An antibody Fv against the single-stranded DNA-binding protein of Treponema parvum

The surface covered by this antibody, on the single-stranded DNA-binding protein of Treponema parvum, had two main parts: a strand running into a turn, and a neighbouring helix. All structures here were computed, and the effect of each edit was inferred from those predictions rather than measured.

The target sequence was: MNKLNSTILEGNAVKKPELKLSPKGTSICVLPLAVDRYYKNASGGYDTEVSYFDVESYGKLAEFCAGAAEKGRGVRVVGRLKQNRWKTPEGENRSKIIVIAEHIEMKPLKKTDEISKNTENNSEVKEANEADSEIMQLKEAGEVTQPVF

The starting antibody was: VH: EVQLQESGPSLVKPSQTLSLTCSVTGDSITSDSWSWIRKFPGNKLEYMGYIFSSGITFYHPSLKSRISITRDTSKNQHYLQLSSVTTEDTATYYCANLKGEYWGEGTLVTVSA VL: DIVLTQSPATLSVTPGDSVSLSCRASQSVKNELHWYQQKSHESPRLLIKYANKLESGIPSRFSGSGSGTDFTLSINSVETEDFGMYFCQQVLYVPLTFGGGTKLEIK

Co-folded model of the target and the binder:
Amino acid sequence: MNKLNSTILEGNAVKKPELKLSPKGTSICVLPLAVDRYYKNASGGYDTEVSYFDVESYGKLAEFCAGAAEKGRGVRVVGRLKQNRWKTPEGENRSKIIVIAEHIEMKPLKKTDEISKNTENNSEVKEANEADSEIMQLKEAGEVTQPVF
Amino acid sequence: EVQLQESGPSLVKPSQTLSLTCSVTGDSITSDSWSWIRKFPGNKLEYMGYIFSSGITFYHPSLKSRISITRDTSKNQHYLQLSSVTTEDTATYYCANLKGEYWGEGTLVTVSA
Amino acid sequence: DIVLTQSPATLSVTPGDSVSLSCRASQSVKNELHWYQQKSHESPRLLIKYANKLESGIPSRFSGSGSGTDFTLSINSVETEDFGMYFCQQVLYVPLTFGGGTKLEIK
């Protein structure tokens, strides 16, 4: 029985996401997401804190994400947290928390942005779950290894 | 085995839209991802874009405003449209599966007044 | 876009010679590099997948090596049917890209 691990984020794409292909032909999309938090500061004004998360998606969801997202696009993500661990060539232990997307929703484009878009706009895709078990073995410190079947 | 065949006009005038068809036999087009590739005079190859098995498309950024790739699963065909062509679009056009295992014979398209 | 630089642009050899063709990537593509042969008036033919995996039906005189940014296609004892164009292709990053090609011609 899996333990509860669920995360919901809403933010803006930092850049157009990269699309990669695994040796098995599985699509992998890495979307850097900026999540703003507004808060009242000590002087009574307001400040912004920005947190950055890498959102990984696989298969059909990855293809959707890479096709629909552009720099600055508003995005809502439902997924789970995953810790990647690896050693550098120098032998140092490194780790990073990423979000594995299970659902990605693209916010509506602003009016001026709509003119530049020719591709089919699908704001909701829910199929990343089937790819998770075969893909969990791919990600390590910028390397892609072949998934196990 | 899987076979691909391009079809369409061999001569297109500048500013018109180039339309090509790739007919696939031996497998369903929904079981693979398919691409359009062109070879310019001088032997430069360029991936133009892809249609994934999901139906989602990806276009080369340099062509993004002019290209459309679509498919008809009932006819087992996928299509390329390239609008506002110029003489620089003269090339041999190929369809292939994304992995590059199967290629069509190619069709030379000349853009000339 | 990942740029693949092939060298030399043209390689003139006599049948029986052994040759090596170079492909250099602008950034690491790991082992995700394919080699194609294209003879006059033919479609490209896949020779090598993933840097070093020989495709079914391709003669064993062809081999590939390398990883990261530097890759080599080797032909041991060139035969007359081997003359033509050779292209490398990276398949890790979208958009997929090809090298500029090496022409293998008879001396």

Residues were numbered sequentially along each chain, with no antibody numbering scheme. In the starting model, the light chain followed the target's strand and turn from Leu19 to Pro23, while heavy CDR-H2 lay against the helix at target Lys60, Glu63 and Phe64. Each trial was built on, and compared with, the best design so far, called the reference.

In trial 1, with the starting design as the baseline, light p.Glu32Gln kept predicted affinity about level. Glu32, in CDR-L1, had only grazed target Pro23. Gln rested against that proline and hydrogen-bonded to the backbone of target Leu21, as an amide can by donating a hydrogen. The added contacts brought no clear benefit, and the edit was set aside.

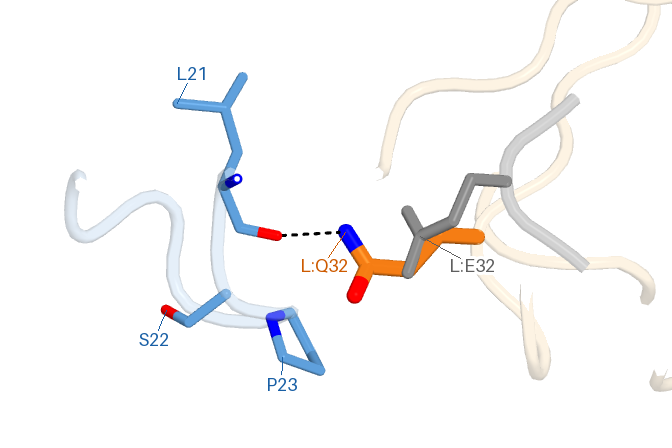
Light p.Glu32Gln near target Leu21, Ser22 and Pro23, with the old side chain gray, the new one orange and target residues blue. Each close-up shows one of several predicted models, with close polar atoms joined by dashes; the text follows the consensus of the predictions, so the two can differ.

In trial 2, the light p.Val94Ser variant's predicted binding fell far short of the reference. Val94, in CDR-L3, had paired its backbone with that of target Leu19 while its side chain lay against Leu19 and Leu21. With Ser, the complex could not be placed reliably. A small polar side chain probably covered those leucines poorly, and Val stayed.

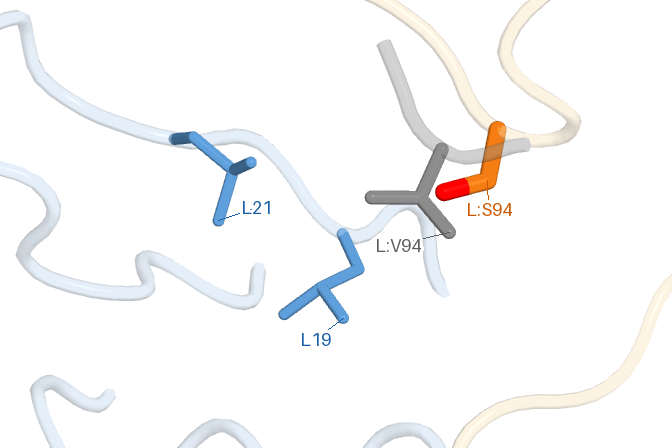
Light p.Val94Ser near target Leu19 and Leu21, with the designs superposed.

Trial 3 combined light p.Leu92Ile and p.Tyr93Glu, giving a binder likely much looser than the reference. Leu92 had shared a backbone hydrogen bond with target Leu21, and Tyr93 had leaned on target Lys20. The variant had no dependable binding geometry, although Glu might have seemed a natural partner for lysine. Both edits were dropped, and neither could be blamed alone.

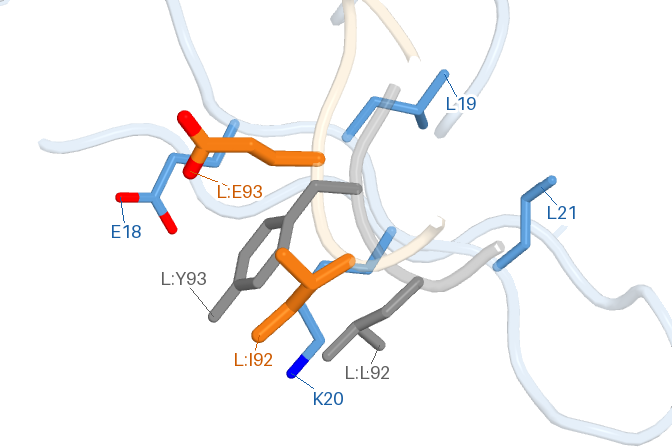
Light p.Leu92Ile and p.Tyr93Glu along target Glu18 to Leu21.

In trial 4, when the binder underwent heavy p.Lys99Ser, its complex was predicted to form less readily. Lys99, in CDR-H3, had merely brushed target Lys24, and the variant's placement was uncertain. So faint a contact between like charges did not explain the loss. Lys was retained.

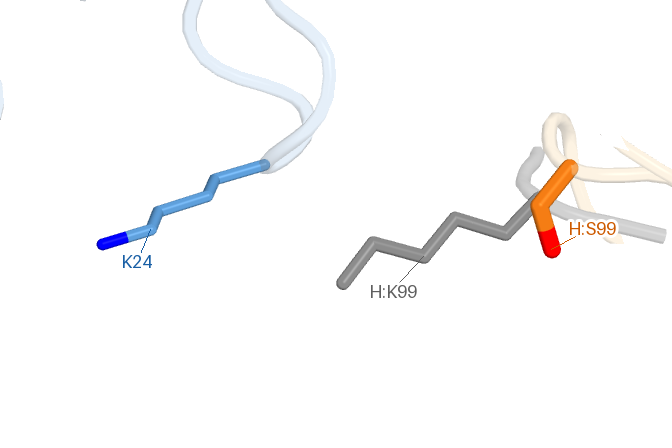
Heavy p.Lys99Ser near target Lys24.

In trial 5, heavy p.Tyr59Arg with light p.Val94Ala seemed to leave predicted affinity far lower. Heavy Tyr59, in CDR-H2, had made no consistent contact, whereas light Val94 had covered target Leu19 and Leu21. No trustworthy arrangement emerged. Lost nonpolar bulk at light 94 would fit the Ser result, but the Arg could also have contributed, and neither edit was kept.

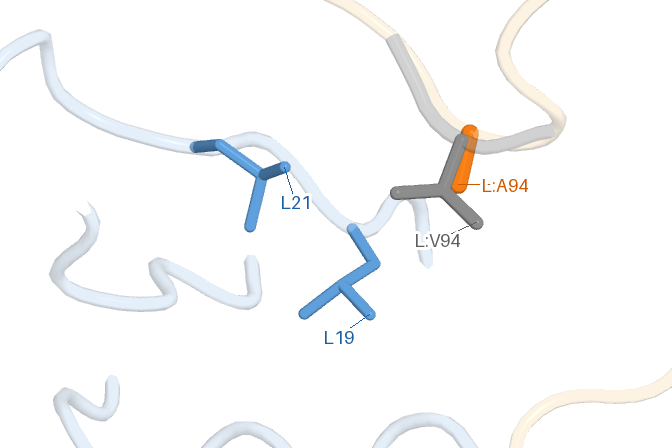
Light p.Val94Ala near target Leu19 and Leu21, with the designs superposed.

Trial 6 introduced heavy p.Ile56Phe and light p.Glu32Phe, and what followed was no real shift in predicted binding. Heavy Phe56 lay on target Glu63 and Phe64, as Ile had. Light Phe32 reached target Ser22 and Pro23, and light Tyr93 picked up target Glu18. Both sites appeared to have room for a ring, but the pair offered no net gain and was left behind.

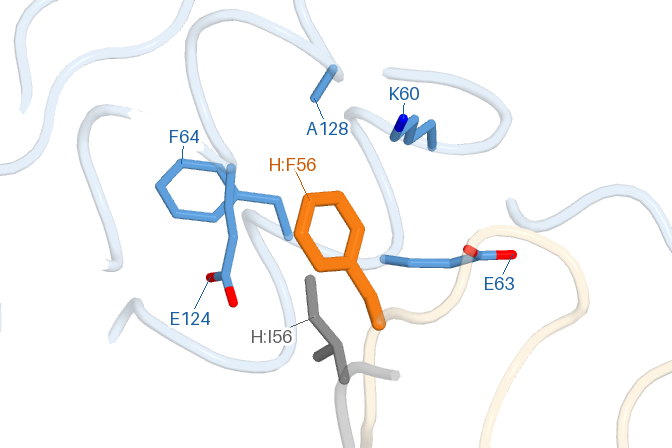
Heavy p.Ile56Phe near target Lys60, Glu63 and Phe64.

In trial 7, against the same baseline, heavy p.Phe58Leu raised predicted affinity. Phe58, in CDR-H2, had just touched target Leu19; Leu made light contact with Leu19 and with Ala66 and Gly67 on the helix. Heavy Ile56 gained target Lys60, while heavy Phe52 lost Leu19. Removing the ring may have let the loop settle closer to the helix. This variant became the reference.

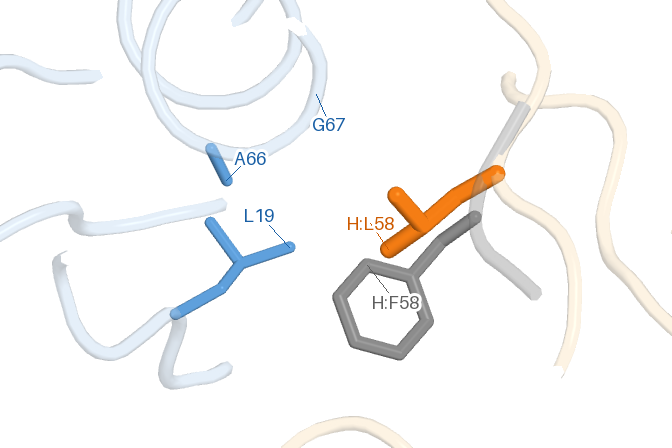
Heavy p.Phe58Leu near target Leu19, Ala66 and Gly67.

In trial 8, the heavy p.Leu58Val variant underperformed the reference by a wide margin in predicted binding. Leu's slight contacts with target Leu19, Ala66 and Gly67 gave way to a model with no reliable placement. Those contacts seemed too weak to explain such a fall. Val branches at its beta carbon, next to the backbone, and that shape may have fitted badly. Leu stayed.

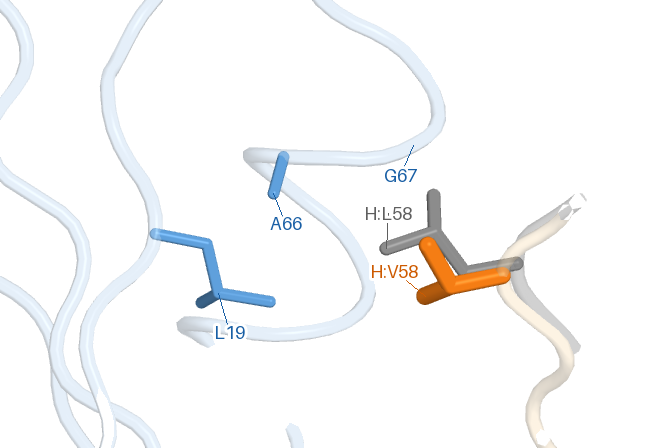
Heavy p.Leu58Val near target Leu19, Ala66 and Gly67, with the designs superposed.

Trial 9, heavy p.Ser54Pro, gave a binder likely far looser than the reference. Ser54 had sat against target Lys60 and hydrogen-bonded to Glu63, and the Pro variant could not be docked with confidence. Proline has neither a hydroxyl nor a backbone NH to donate, and it restricts loop shape; either property could have mattered. Ser was retained.

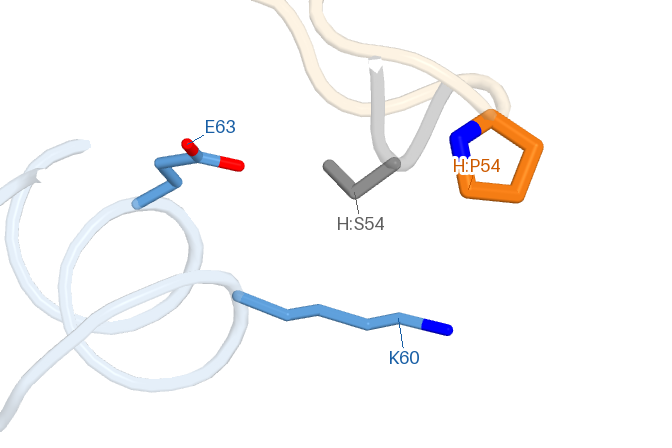
Heavy p.Ser54Pro near target Lys60 and Glu63, with the designs superposed.

In trial 10, once the binder carried heavy p.Phe52Lys, its complex was expected to form much less readily. Phe52, in CDR-H2, had pressed against target Glu63. Lys offered the opposite charge, yet the model found no convincing fit. The site probably favored a broad nonpolar face against the glutamate's carbon chain over a charged partner, and the edit was discarded.

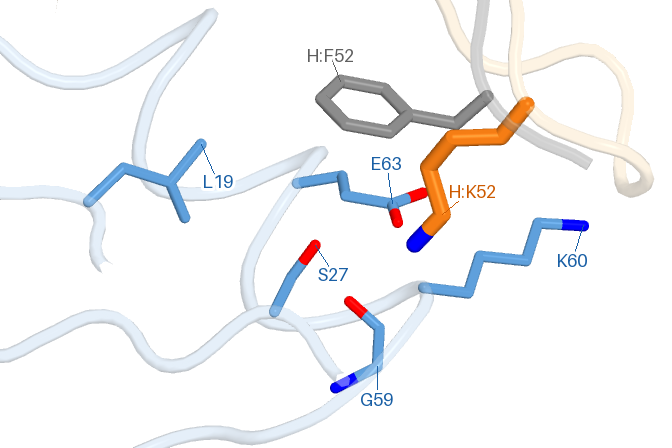
Heavy p.Phe52Lys near target Leu19, Lys60 and Glu63, with the designs superposed.

In trial 11, light p.Val91Trp appeared to leave predicted affinity higher. Val91, in CDR-L3, had scarcely reached target Leu21, whereas Trp spread across Leu21, Pro23 and Gly25. The large flat indole plausibly filled space beside the turn, where glycine's lack of a side chain permits a close approach. The edit joined heavy Leu58 in the reference.

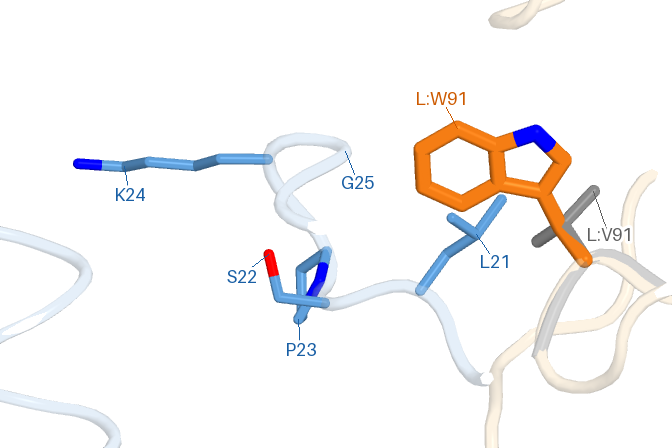
Light p.Val91Trp near target Leu21, Pro23 and Gly25, with the designs superposed.

Trial 12 introduced light p.Glu32Gln on this background, and the result was an improvement in predicted binding. Glu32 by then rested on target Pro23; Gln kept that contact and again hydrogen-bonded to the Leu21 backbone. Light Trp91 lost Pro23, and light Val94 lost Leu21. Since the same edit had been neutral in trial 1, its value apparently depended on the intervening changes, perhaps the nearby Trp91. Gln32 was carried forward.

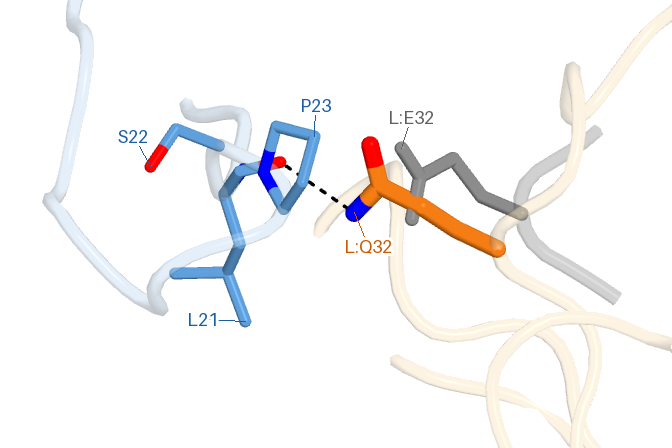
Light p.Glu32Gln near target Leu21, Ser22 and Pro23.

In trial 13, with the updated reference as the baseline, heavy p.Leu58Ser held predicted affinity roughly steady. Leu58 had come to lie firmly against target Leu19 and Ala66, while Ser only skimmed Leu19. That packing therefore seemed dispensable, which suggested that Val's trouble had been shape more than size, although the backgrounds differed. Leu remained.

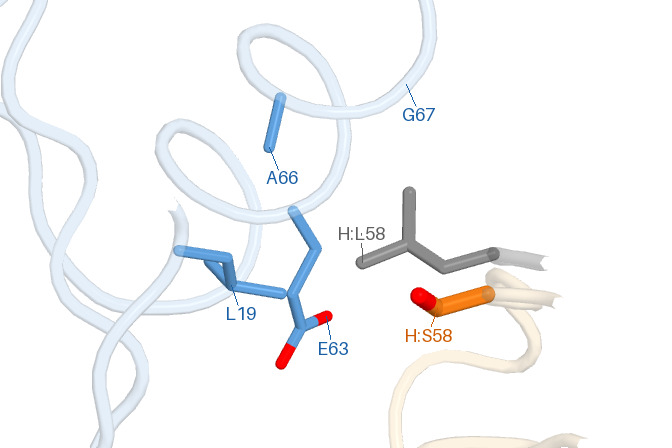
Heavy p.Leu58Ser near target Leu19, Ala66 and Gly67.

In trial 14, the heavy p.Phe52Met variant's predicted binding underperformed the reference. Phe52 had spanned target Leu19 and Glu63 in this model. Met kept only Glu63, and heavy Leu58 lost target Ala66. As with Lys, a flexible chain seemed a poor substitute for the rigid ring, so Phe stayed.

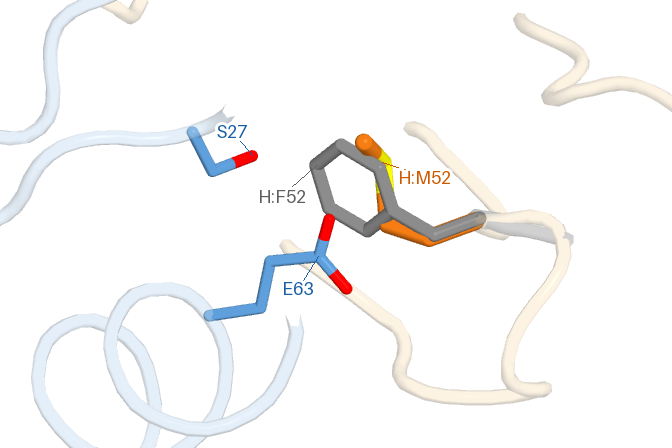
Heavy p.Phe52Met near target Ser27 and Glu63, with the designs superposed.

Trial 15 paired heavy p.Leu58Ile with light p.Val94Thr, giving a binder likely looser than the reference. Ile58 preserved the contacts with target Leu19 and Ala66. Thr94 kept Val's contacts with Leu19 and added a hydrogen bond to its backbone. However, light Tyr93 lost target Glu18, and light Lys30 came near the like-charged target Lys20. Beta branching at heavy 58 or polarity at light 94 could each have been responsible, and both edits were dropped.

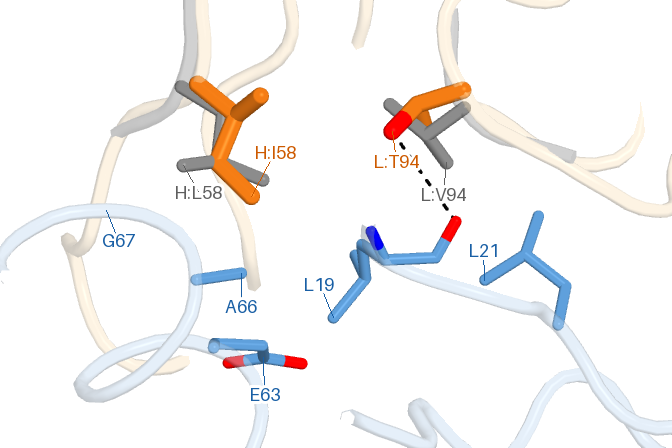
Heavy p.Leu58Ile and light p.Val94Thr near target Leu19, Leu21, Ala66 and Gly67.

In trial 16, with light p.Tyr93Leu, the complex was predicted to form about as readily as before. Leu lay against target Glu18 and Lys20 just as Tyr had, though light Leu92 lost its contact with Lys20. Nonpolar contact with the stems of these charged residues seemed sufficient, without a ring or hydroxyl. Lacking a gain, the edit was not adopted.

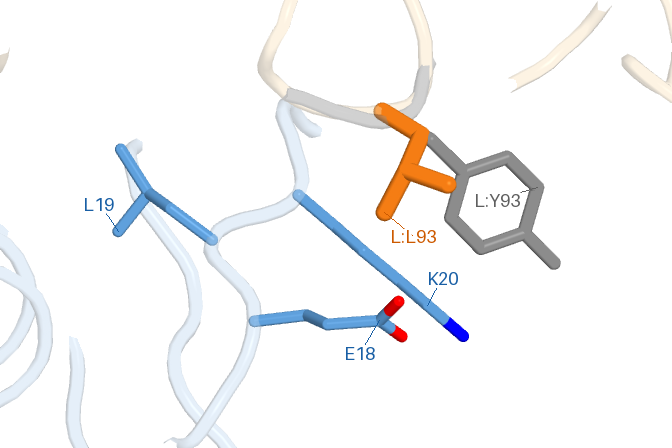
Light p.Tyr93Leu near target Glu18, Leu19 and Lys20.

In trial 17, heavy p.Thr57Ala with light p.Leu92Tyr seemed to leave predicted affinity higher. Heavy 57, in CDR-H2, made no lasting contact as either residue. Light Tyr92 kept Leu's contact with target Lys20 and its backbone bond to Leu21, and light Val94 regained Leu21. An aromatic ring can lie well along a lysine, but the contacts changed little and neither edit was tested alone, so the cause remained open. Both were kept.

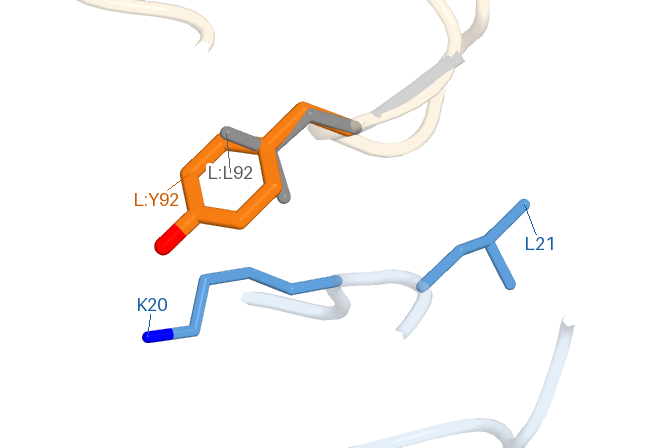
Light p.Leu92Tyr near target Lys20 and Leu21.

That variant was the best design overall, predicted to bind far better than the start and with a confidently modelled interface. It carried heavy p.Thr57Ala and p.Phe58Leu, and light p.Glu32Gln, p.Val91Trp and p.Leu92Tyr.

Its sequence was: VH: EVQLQESGPSLVKPSQTLSLTCSVTGDSITSDSWSWIRKFPGNKLEYMGYIFSSGIALYHPSLKSRISITRDTSKNQHYLQLSSVTTEDTATYYCANLKGEYWGEGTLVTVSA VL: DIVLTQSPATLSVTPGDSVSLSCRASQSVKNQLHWYQQKSHESPRLLIKYANKLESGIPSRFSGSGSGTDFTLSINSVETEDFGMYFCQQWYYVPLTFGGGTKLEIK

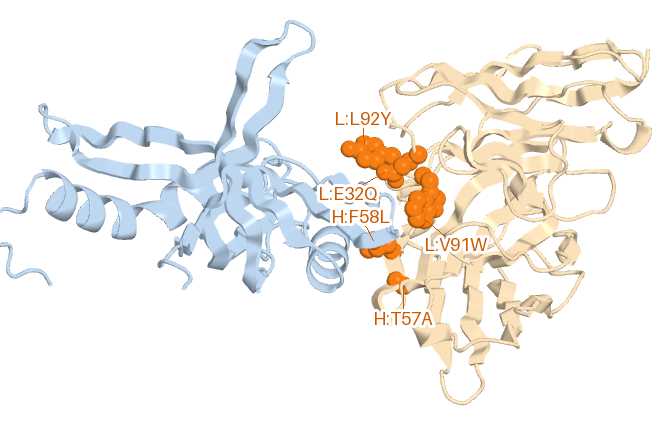
The whole final complex, with the target pale blue, the binder pale orange and side chains that differ from the start as orange spheres.

Along the target's strand, the predictions favored backbone pairing of light 92 and 94 with Leu21 and Leu19, supported by nonpolar cover from light Val94 and Leu96. At the turn they favored a large aromatic at light 91 and, with that in place, Gln at light 32, while light Tyr50 held Pro23. Light 93 accepted Tyr or Leu over target Glu18 and Lys20, and Tyr at light 92 did well alongside heavy Ala57.

On the helix, the predictions favored Phe at heavy 52 and Ser at heavy 54, both facing target Glu63, with a hydrophobic side chain at heavy 56 over Phe64. Heavy 58 did better as Leu than as Phe and also tolerated Ser. Heavy Lys64 formed a salt bridge with target Glu70, though its worth was never tested. The choices to avoid, by prediction, were Ser at light 94, Lys or Met at heavy 52, Pro at heavy 54, Val at heavy 58 and Ser at heavy 99. Overall, the models favored well-fitted nonpolar surfaces and hydrogen bonds to the target's backbone, and neither variant that placed a new opposite charge beside a charged target residue was rewarded.